The target was a DUF1508 domain-containing protein from a Desulfuromonadales bacterium.

Target sequence: MMTTKGLPQIEIRRAGSQEFYFVFRLPSDGIFISIFFENISDVTAAIENIQRHSKINEYYLLETTPTEQTYFIFKPKIKGPIGQSTMYDHVSAMKSGLQYMKKHLLSAEIVDLTP

Starting minibinder sequence: MTELERFFRAIKSMAKEALESPDPDDLREALALLESFYYLFINSGGVVFEEDSDDGSPSPEAEKLYREVKNELFRLYQALQRKLEKEEEKEREA

Predicted complex (target, then binder):
């Protein structure tokens, strides 16, 4: 059921001439951001990987900043982090974003915004 | 090392572009992204000096680059905050 303004979307973005990343928008103005990749095919492969593993609880690491904000990181056990959420002021909002990602990331539409 | 250089170029480019925008919404998004990339950088292995890195000592060159990136991220973040404060002030006075 589509109850939000936009459908769940993974956006491929460019940060520079050979620096690409993806984002997935979360509720309450949250965003999950990926690491940088050299080209779009690497981003696409990373998206497929995180979608396939999006429901694996142990890949989500919960962290706190020195100023007591919270966020989560997506990190497969064998590889480094693929990305993380933005900072939340409340643990409940962070956990809501995490559950939204687990629920919707697999079926999210991929939109290429790099042109 | 190449990955770290790519990261550094990307955040500088994003911050520079945002610093040219008069739109507070662009500046707020850039601040949120830069903060997230900072923690992503720290959590991805750039934290040798903040944790007990007992085994894999990075090369002196890599350690220096990590420090330079961390310091520049901090400077870029502060520059964006100051720009945002200025643009928010202009909106209130209009």
């Amino acid at each position: 059921m589509m109850t939000t303004k936009g459908l769940p979307q993974i956006e491929i973005r460019r940060a520079g001439s050979q620096e690409f990343y993806f984002v997935f928008r979360l509720p309450s103005d949250g965003i999950f951001i990926s690491i940088f990749f050299e080209n779009i095919s690497d981003v696409t492969a990373a998206i497929e990987n995180i979608q396939r593993h999006s429901k694996i609880n142990e890949y989500y690491l919960l962290e706190t900043t020195p100023t007591e904000q919270t966020y989560f990181i997506f990190k497969p056990k064998i590889k480094g982090p693929i990305g993380q959420s933005t900072m939340y002021d409340h643990v409940s909002a962070m956990k809501s974003g995490l559950q939204y990602m687990k629920k919707h990331l697999l079926s999210a539409e991929i939109v290429d915004l790099t042109p | 090392m190449t990955e770290l250089e790519r990261f550094f170029r990307a955040i500088k480019s994003m911050a520079k572009e945002a610093l040219e925008s008069p739109d507070p919404d662009d500046l707020r998004e850039a601040l949120a992204l830069l903060e997230s990339f900072y923690y992503l950088f720290i959590n991805s292995g750039g934290v040798v000096f903040e944790e007990d890195s007992d085994d894999g000592s990075p090369s002196p060159e890599a350690e220096k680059l990590y420090r330079e990136v961390k310091n520049e991220l901090f400077r870029l973040y502060q520059a964006l905050q100051r720009k945002l404060e200025k643009e928010e002030e202009k909106e209130r006075e209009a």

Every structure and change in binding described here was predicted, and none was measured.

The first mutant, E17Q/V47H, changed one residue on the binder's helix 1 and one on helix 2, neither in steady contact with the target. Predicted binding was weaker than for the starting design, which remained the template. The mutant could not be placed reliably on the target, and the original contacts did not explain the loss.

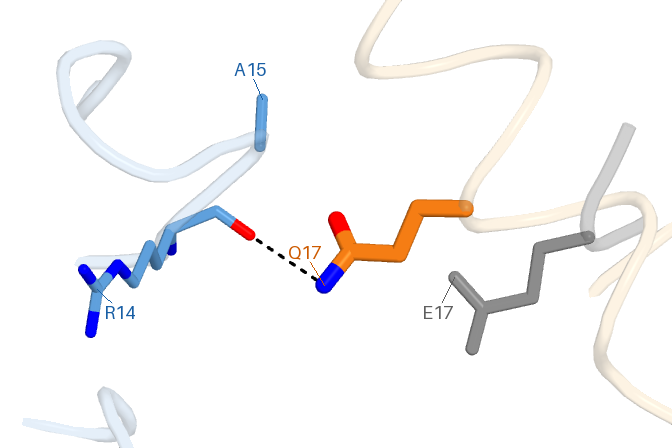
E17Q near target R14 and A15, with the old side chain in gray, the new one in orange and target residues in blue. Here and below, any dashes link polar atoms that lie close in one sampled model; the description keeps to bonds found in a majority of the models.

A10V/Y39F/L40I altered both helices. Binder A10 lay against target E19 and F36, and binder Y39 against target T65, P66, Y71 and M87. Binder L40 touched target I35 and G83 and made a backbone hydrogen bond to target Q84. The mutant underperformed in silico and gave no trustworthy complex. These snug sites may have resisted even conservative changes of shape, though no single substitution could be blamed.

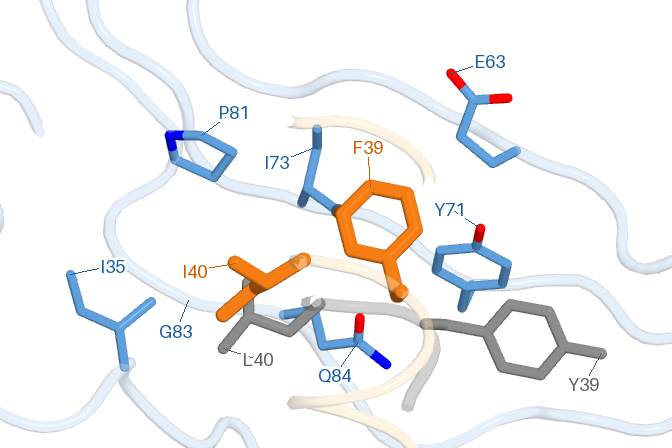
Y39F and L40I with target I35, Y71, G83 and Q84.

In M1R/N43H, binder M1 had no lasting partner, while N43 on helix 2 hydrogen-bonded to target Y71. Predicted affinity was lower. With no dependable model of the complex, I could not tell whether histidine kept that bond.

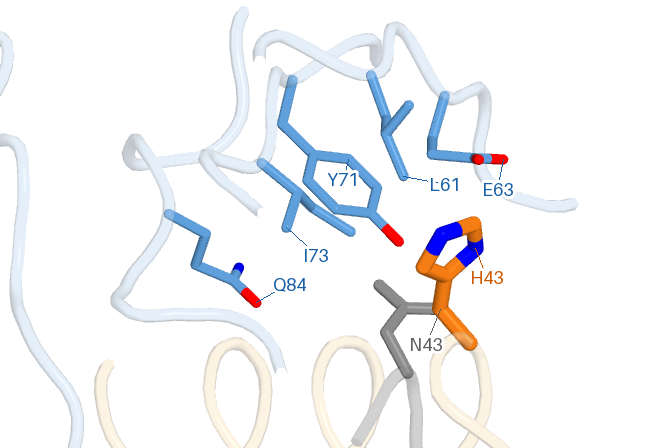
N43H among target E63, Y71, I73 and Q84.

F7L/E29D shortened two binder side chains: F7, which rested on target F36, and E29, which formed salt bridges with target R13 and R25. This was a poorer predicted binder, with an uncertain placement. Leucine may have covered the target's ring less well, or aspartate may have fallen short of the arginines.

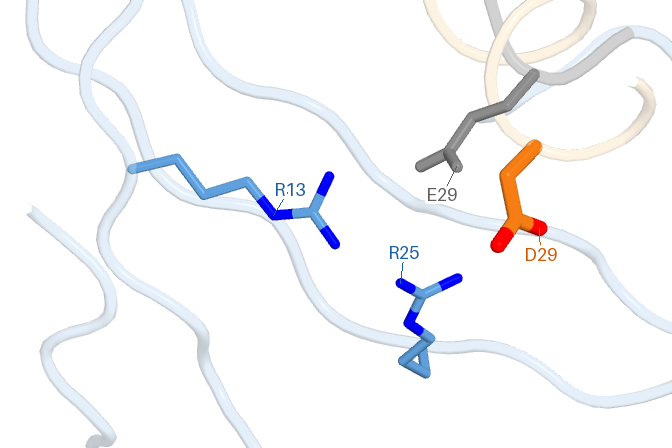
E29D beside target R13 and R25.

F7E/F37N replaced binder phenylalanines that met target F36 from different helices, with binder F37 also touching target Y21 and I33. Predicted binding weakened, and no clear binding mode emerged. Polar groups are costly to strip of water and probably gained little in return on this hydrophobic patch.

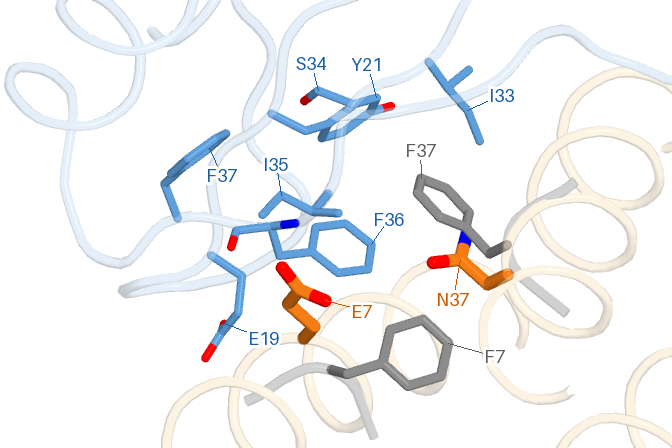
F37N and F7E laid onto the template's pose, with target Y21, I33, I35 and F36.

Next came E3V/S44N. Binder E3 had no stable contact, and S44, on helix 2, only grazed target P81. The mutant had lower predicted affinity. It could not be positioned with confidence, and such sparse contacts offered no explanation.

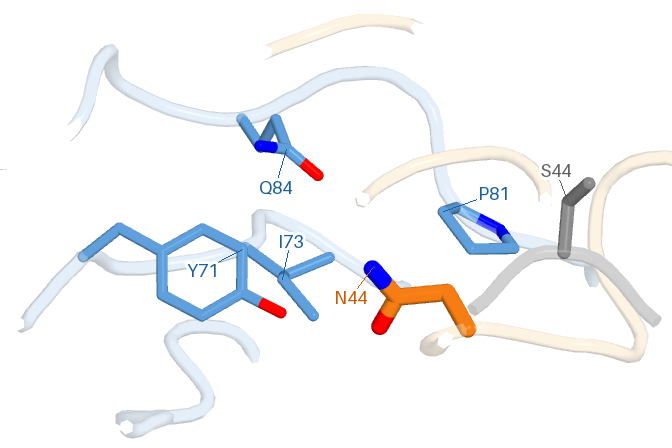
S44N superimposed on the template's pose, near target Y71, I73, P81 and Q84.

R9I/Y39W changed binder R9, the salt-bridge partner of target E19, and binder Y39, which sat against target T65, P66, Y71 and M87. It underperformed the template in silico, without a reliable structure. Isoleucine cannot form the charge pair and tryptophan may have been too bulky, so either could have been responsible.

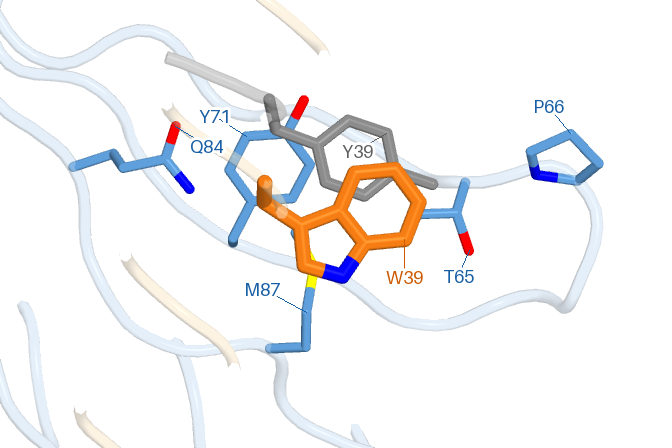
Y39W with target T65, P66, Y71 and M87.

E35L/S36G involved neighbours on helix 2. Binder E35 leaned on target M87, while binder S36 touched target I33 and T86 and made a backbone hydrogen bond to target Q84. Predicted binding was weaker, and the complex was poorly defined. Glycine removes side-chain packing and tends to loosen a helix, which may have mattered where the backbone itself met the target.

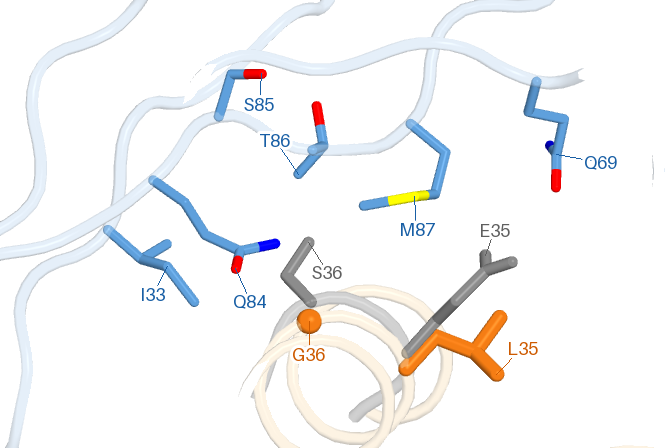
S36G and E35L laid onto the template's pose, with target I33, Q84, T86 and M87.

D26E/S36T/S44V lay entirely on helix 2. Binder D26 had no steady partner, S36 sat by target I33, Q84 and T86, and binder S44 brushed target P81. Predicted binding was much stronger, and this mutant became the template. Binder T36 kept the backbone hydrogen bond and packed against target I33 and Q84, binder V44 settled onto target P81, and binder E26 remained uninvolved. Elsewhere, binder N43 gained a hydrogen bond to target Q84 and binder V47 reached target G80, although binder E29 lost its salt bridge to target R25. The small branched side chains at 36 and 44 probably filled gaps without pushing the helix away, but their contributions were not separated.

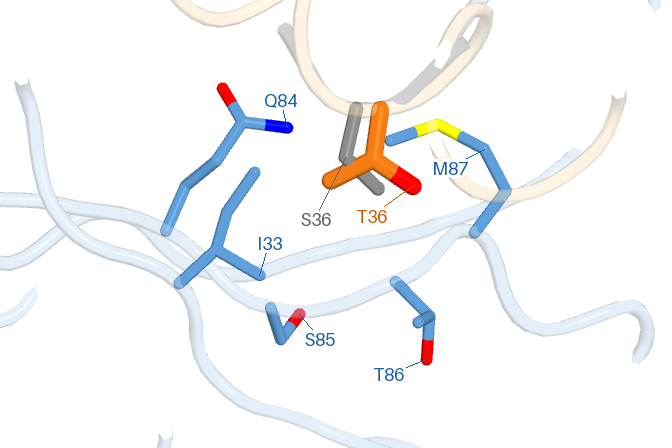
S36T with target I33, Q84, S85, T86 and M87.

On this template, N43H/V47H replaced binder N43, which hydrogen-bonded to target Y71 and Q84 and touched I73, and binder V47, which lay on target G80 and P81. Predicted affinity was higher, and both histidines were carried forward. Binder H43 kept the bond to target Y71, gave up the one to Q84, and packed against target E63, I73 and P81. Binder H47 spread over the target's K79, G80 and P81 and hydrogen-bonded to the G80 backbone. Imidazole offers both a flat face and polar nitrogens, which plausibly suited this mixed surface. Each substitution had appeared earlier in a poorer predicted binder, so the outcome seemed to depend on the accompanying substitutions or the new template.

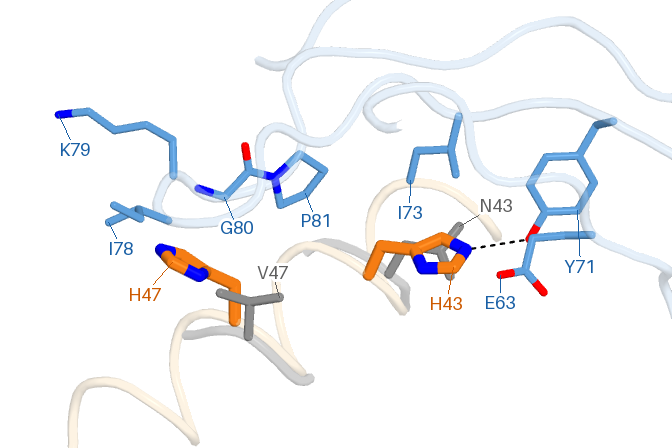
N43H and V47H with target E63, Y71, I73, K79, G80 and P81.

F7D/S13H/V44Y followed. Binder F7 covered target I35 and F36, binder S13 hydrogen-bonded to the backbone of target A15, and binder V44 rested on target P81. This was a far poorer predicted binder, with no credible placement. A charge against hydrophobic residues, a disrupted hydrogen bond and an oversized ring at 44 were all possible causes.

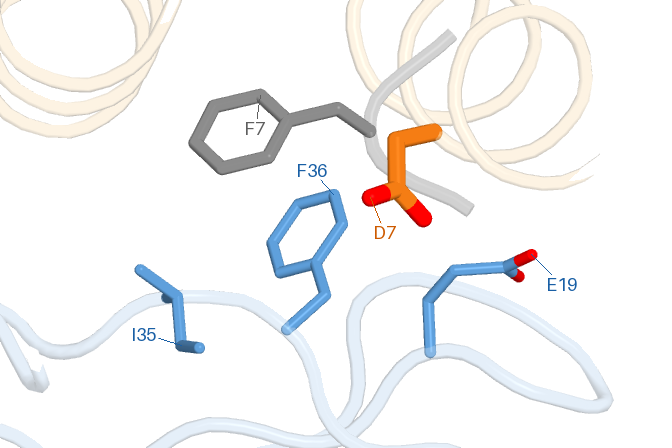
F7D beside target E19, I35 and F36.

R6Q/A10I changed successive turns of helix 1. Binder R6 stretched along target E19, F36, F37 and E38, hydrogen-bonding to the F36 backbone, and binder A10 sat against target E19 and F36. Predicted affinity fell sharply, and the bound arrangement was uncertain. Glutamine lacks arginine's reach and charge, and isoleucine, like valine before it, may not have fitted in alanine's space.

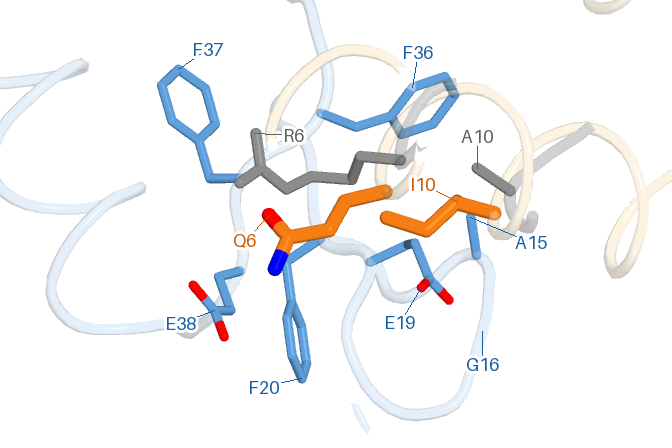
A10I and R6Q laid onto the template's pose, with target E19, F36, F37 and E38.

The binder residues changed in F7L/A10Q/I11R all touched target F36, with F7 also meeting target I35 and A10 meeting target E19. The mutant underperformed by a wide margin in silico and yielded no dependable complex. Long polar side chains probably spoiled the nonpolar enclosure around the target's ring.

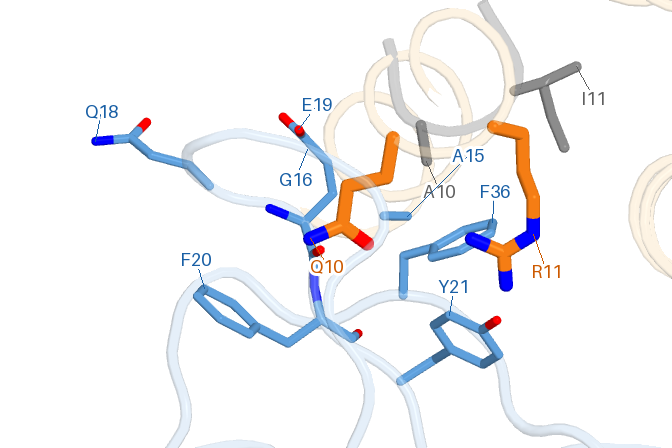
A10Q and I11R superimposed on the template's pose, near target E19, Y21 and F36.

In E3P/R9K, binder E3 had only skimmed target I35, whereas binder R9 both lay against target E19 and paired with its charge. Predicted binding was far weaker, and the new contacts could not be read reliably. Lysine retained the charge, so the loss may have reflected arginine's particular geometry or an effect of proline on the start of helix 1.

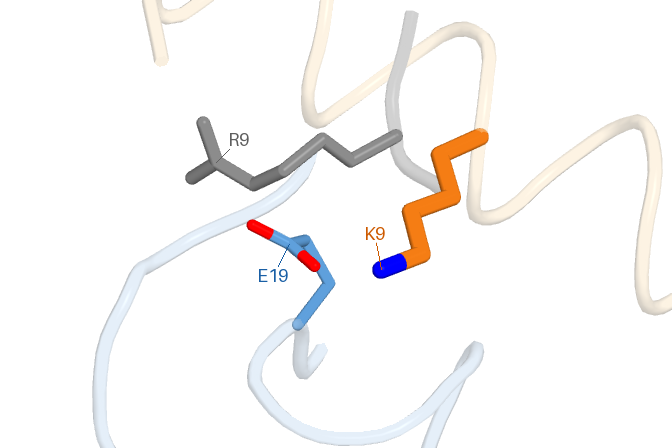
R9K beside target E19.

L33R/E35F returned to helix 2, where binder L33 contacted target I33 and binder E35 lightly touched target Q69 and M87. Predicted affinity was much lower, with no well-defined complex. Arginine would have brought a charge to a hydrophobic strand, and phenylalanine may have been too large for its site.

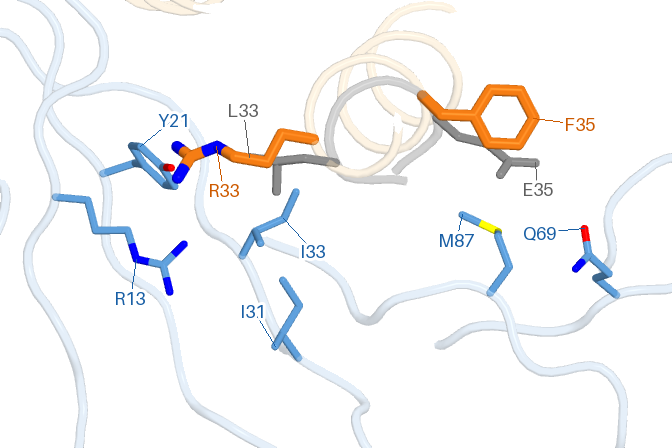
E35F and L33R laid onto the template's pose, with target Y21, I31, I33, Q69 and M87.

E35L/V44M altered binder E35, at the fringe of target Q69 and M87, and binder V44, seated on target P81. It was a much poorer predicted binder, though here the contacts were readable. Binder L35 packed against target M87, and binder M44 met target I35 instead of P81. Binder L40 picked up target P81 while binder H47 lost it. Binder F37 also left target Y21, and binder R6 lost its hydrogen bond to the target F36 backbone. Changes this widespread suggested that the binder had shifted, perhaps to accommodate the longer methionine, although L35 could not be cleared.

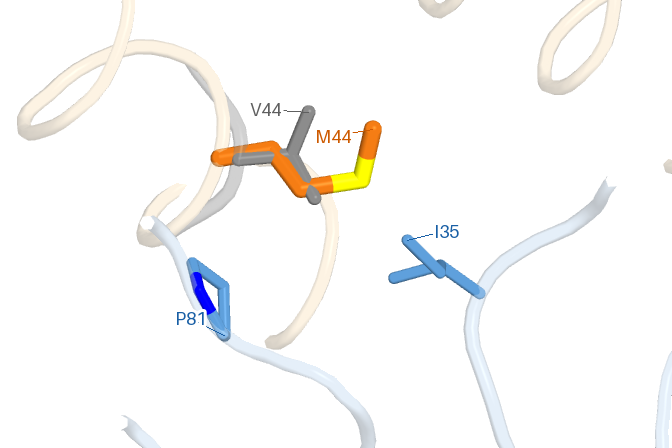
V44M with target I35 and P81.

R6N/A10Q revisited binder R6, which lay along target E19 and F36 through E38, and binder A10, tucked against target E19 and F36. Predicted binding weakened greatly, and no reliable placement was found. Every larger residue tried at 10 and every shorter one at 6 had accompanied a loss, consistent with a need for compactness at one and reach at the other, though neither was changed alone.

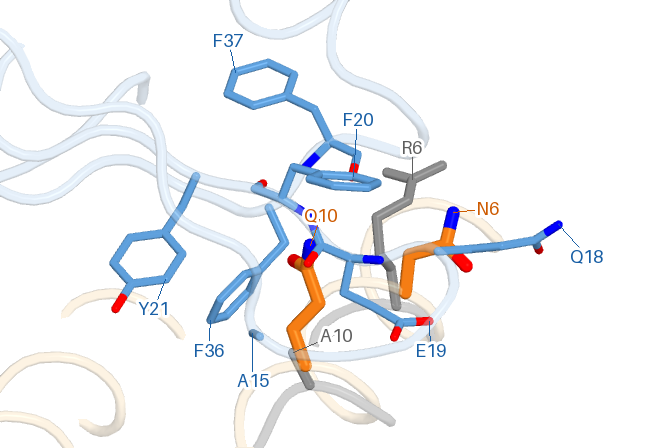
A10Q and R6N laid onto the template's pose, with target A15, E19, F36 and F37.

E3I/E17Q removed two negative charges from helix 1, where binder E3 grazed target I35 and binder E17 had no steady partner. The mutant outperformed the template in silico and replaced it. Binder I3 only brushed target F36, and binder Q17 stayed out of steady contact. The hydrogen bond from binder H47 moved from the backbone of target G80 to that of K79, and binder L33 eased off target I33. These contacts did not explain the gain. Less negative charge near target E19 and E38 was one possibility, but E17Q and the similar E3V had each been part of a poorer predicted binder earlier, so any benefit depended on context.

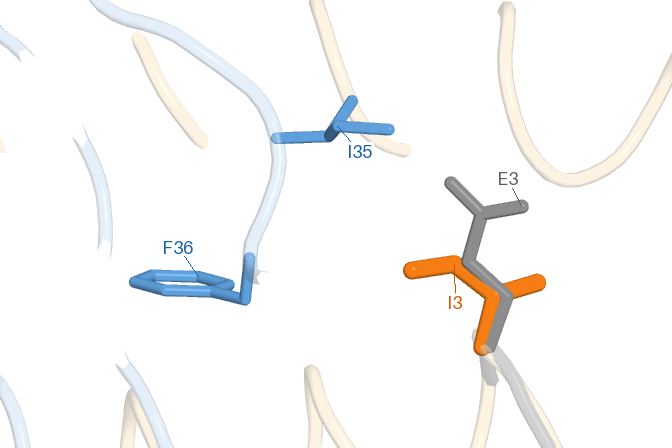
E3I near target I35 and F36.

M1R/L33V changed binder M1, which had no regular contact, and binder L33, now only glancing off target Y21, I31 and I33. Predicted affinity was about the same, so the template was kept. Binder R1 hydrogen-bonded to target Q18, binder V33 packed against target I33, and binder I3 met target I35. These additions were presumably too peripheral to matter, or were offset by other costs.

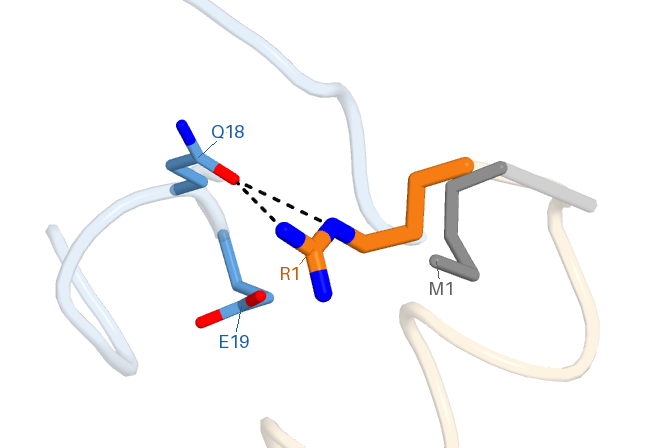
M1R beside target Q18 and E19.

The best design overall carried E3I/E17Q/D26E/S36T/N43H/S44V/V47H. Its predicted binding was far stronger than that of the starting design, and its interface was modelled with confidence.

Final sequence: MTILERFFRAIKSMAKQALESPDPDELREALALLETFYYLFIHVGGHVFEEDSDDGSPSPEAEKLYREVKNELFRLYQALQRKLEKEEEKEREA

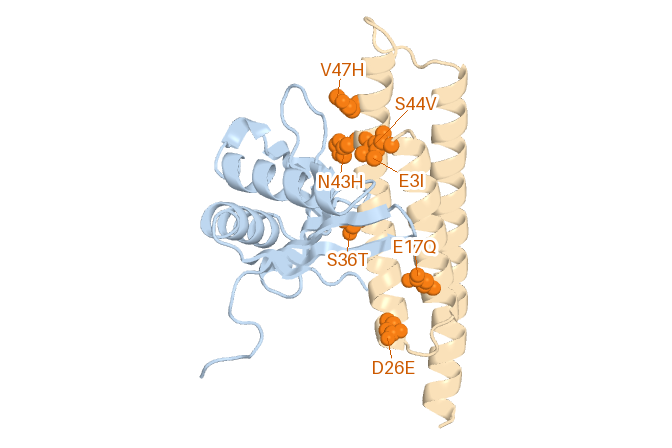
The whole final complex, with the target in pale blue, the binder in pale orange and side chains that differ from the start as orange spheres.

Taken together, the predictions favored a hydrophobic centre covering target Y21, I33, I35 and F36. The binder supplied it with aromatic rings at 7 and 37, methionine at 14, leucine at 40 and a small alanine at 10. Along its edge, binder R6 and R9 offered long, positive side chains to target E19, and binder S13 hydrogen-bonded to the backbone of target A15.

On helix 2, the predictions favored a close approach, with backbone hydrogen bonds from binder positions 36 and 40 to target Q84 and a tyrosine at 39 against target T65, P66, Y71 and M87. The largest predicted gain came with small branched residues, threonine at 36 against target I33 and Q84 and valine at 44 against target P81. Once those were present, histidines at 43 and 47 were favored, combining packing with hydrogen bonds to target Y71 and the backbone of the target loop from K79 to P81.

The predictions disfavored mutants that put charged or polar groups in the hydrophobic centre, enlarged binder position 10, replaced the arginines at 6 and 9, or placed glycine at 36, a large hydrophobic residue at 35 or anything longer than valine at 44. Because substitutions always came in groups, each of these preferences remained an inference.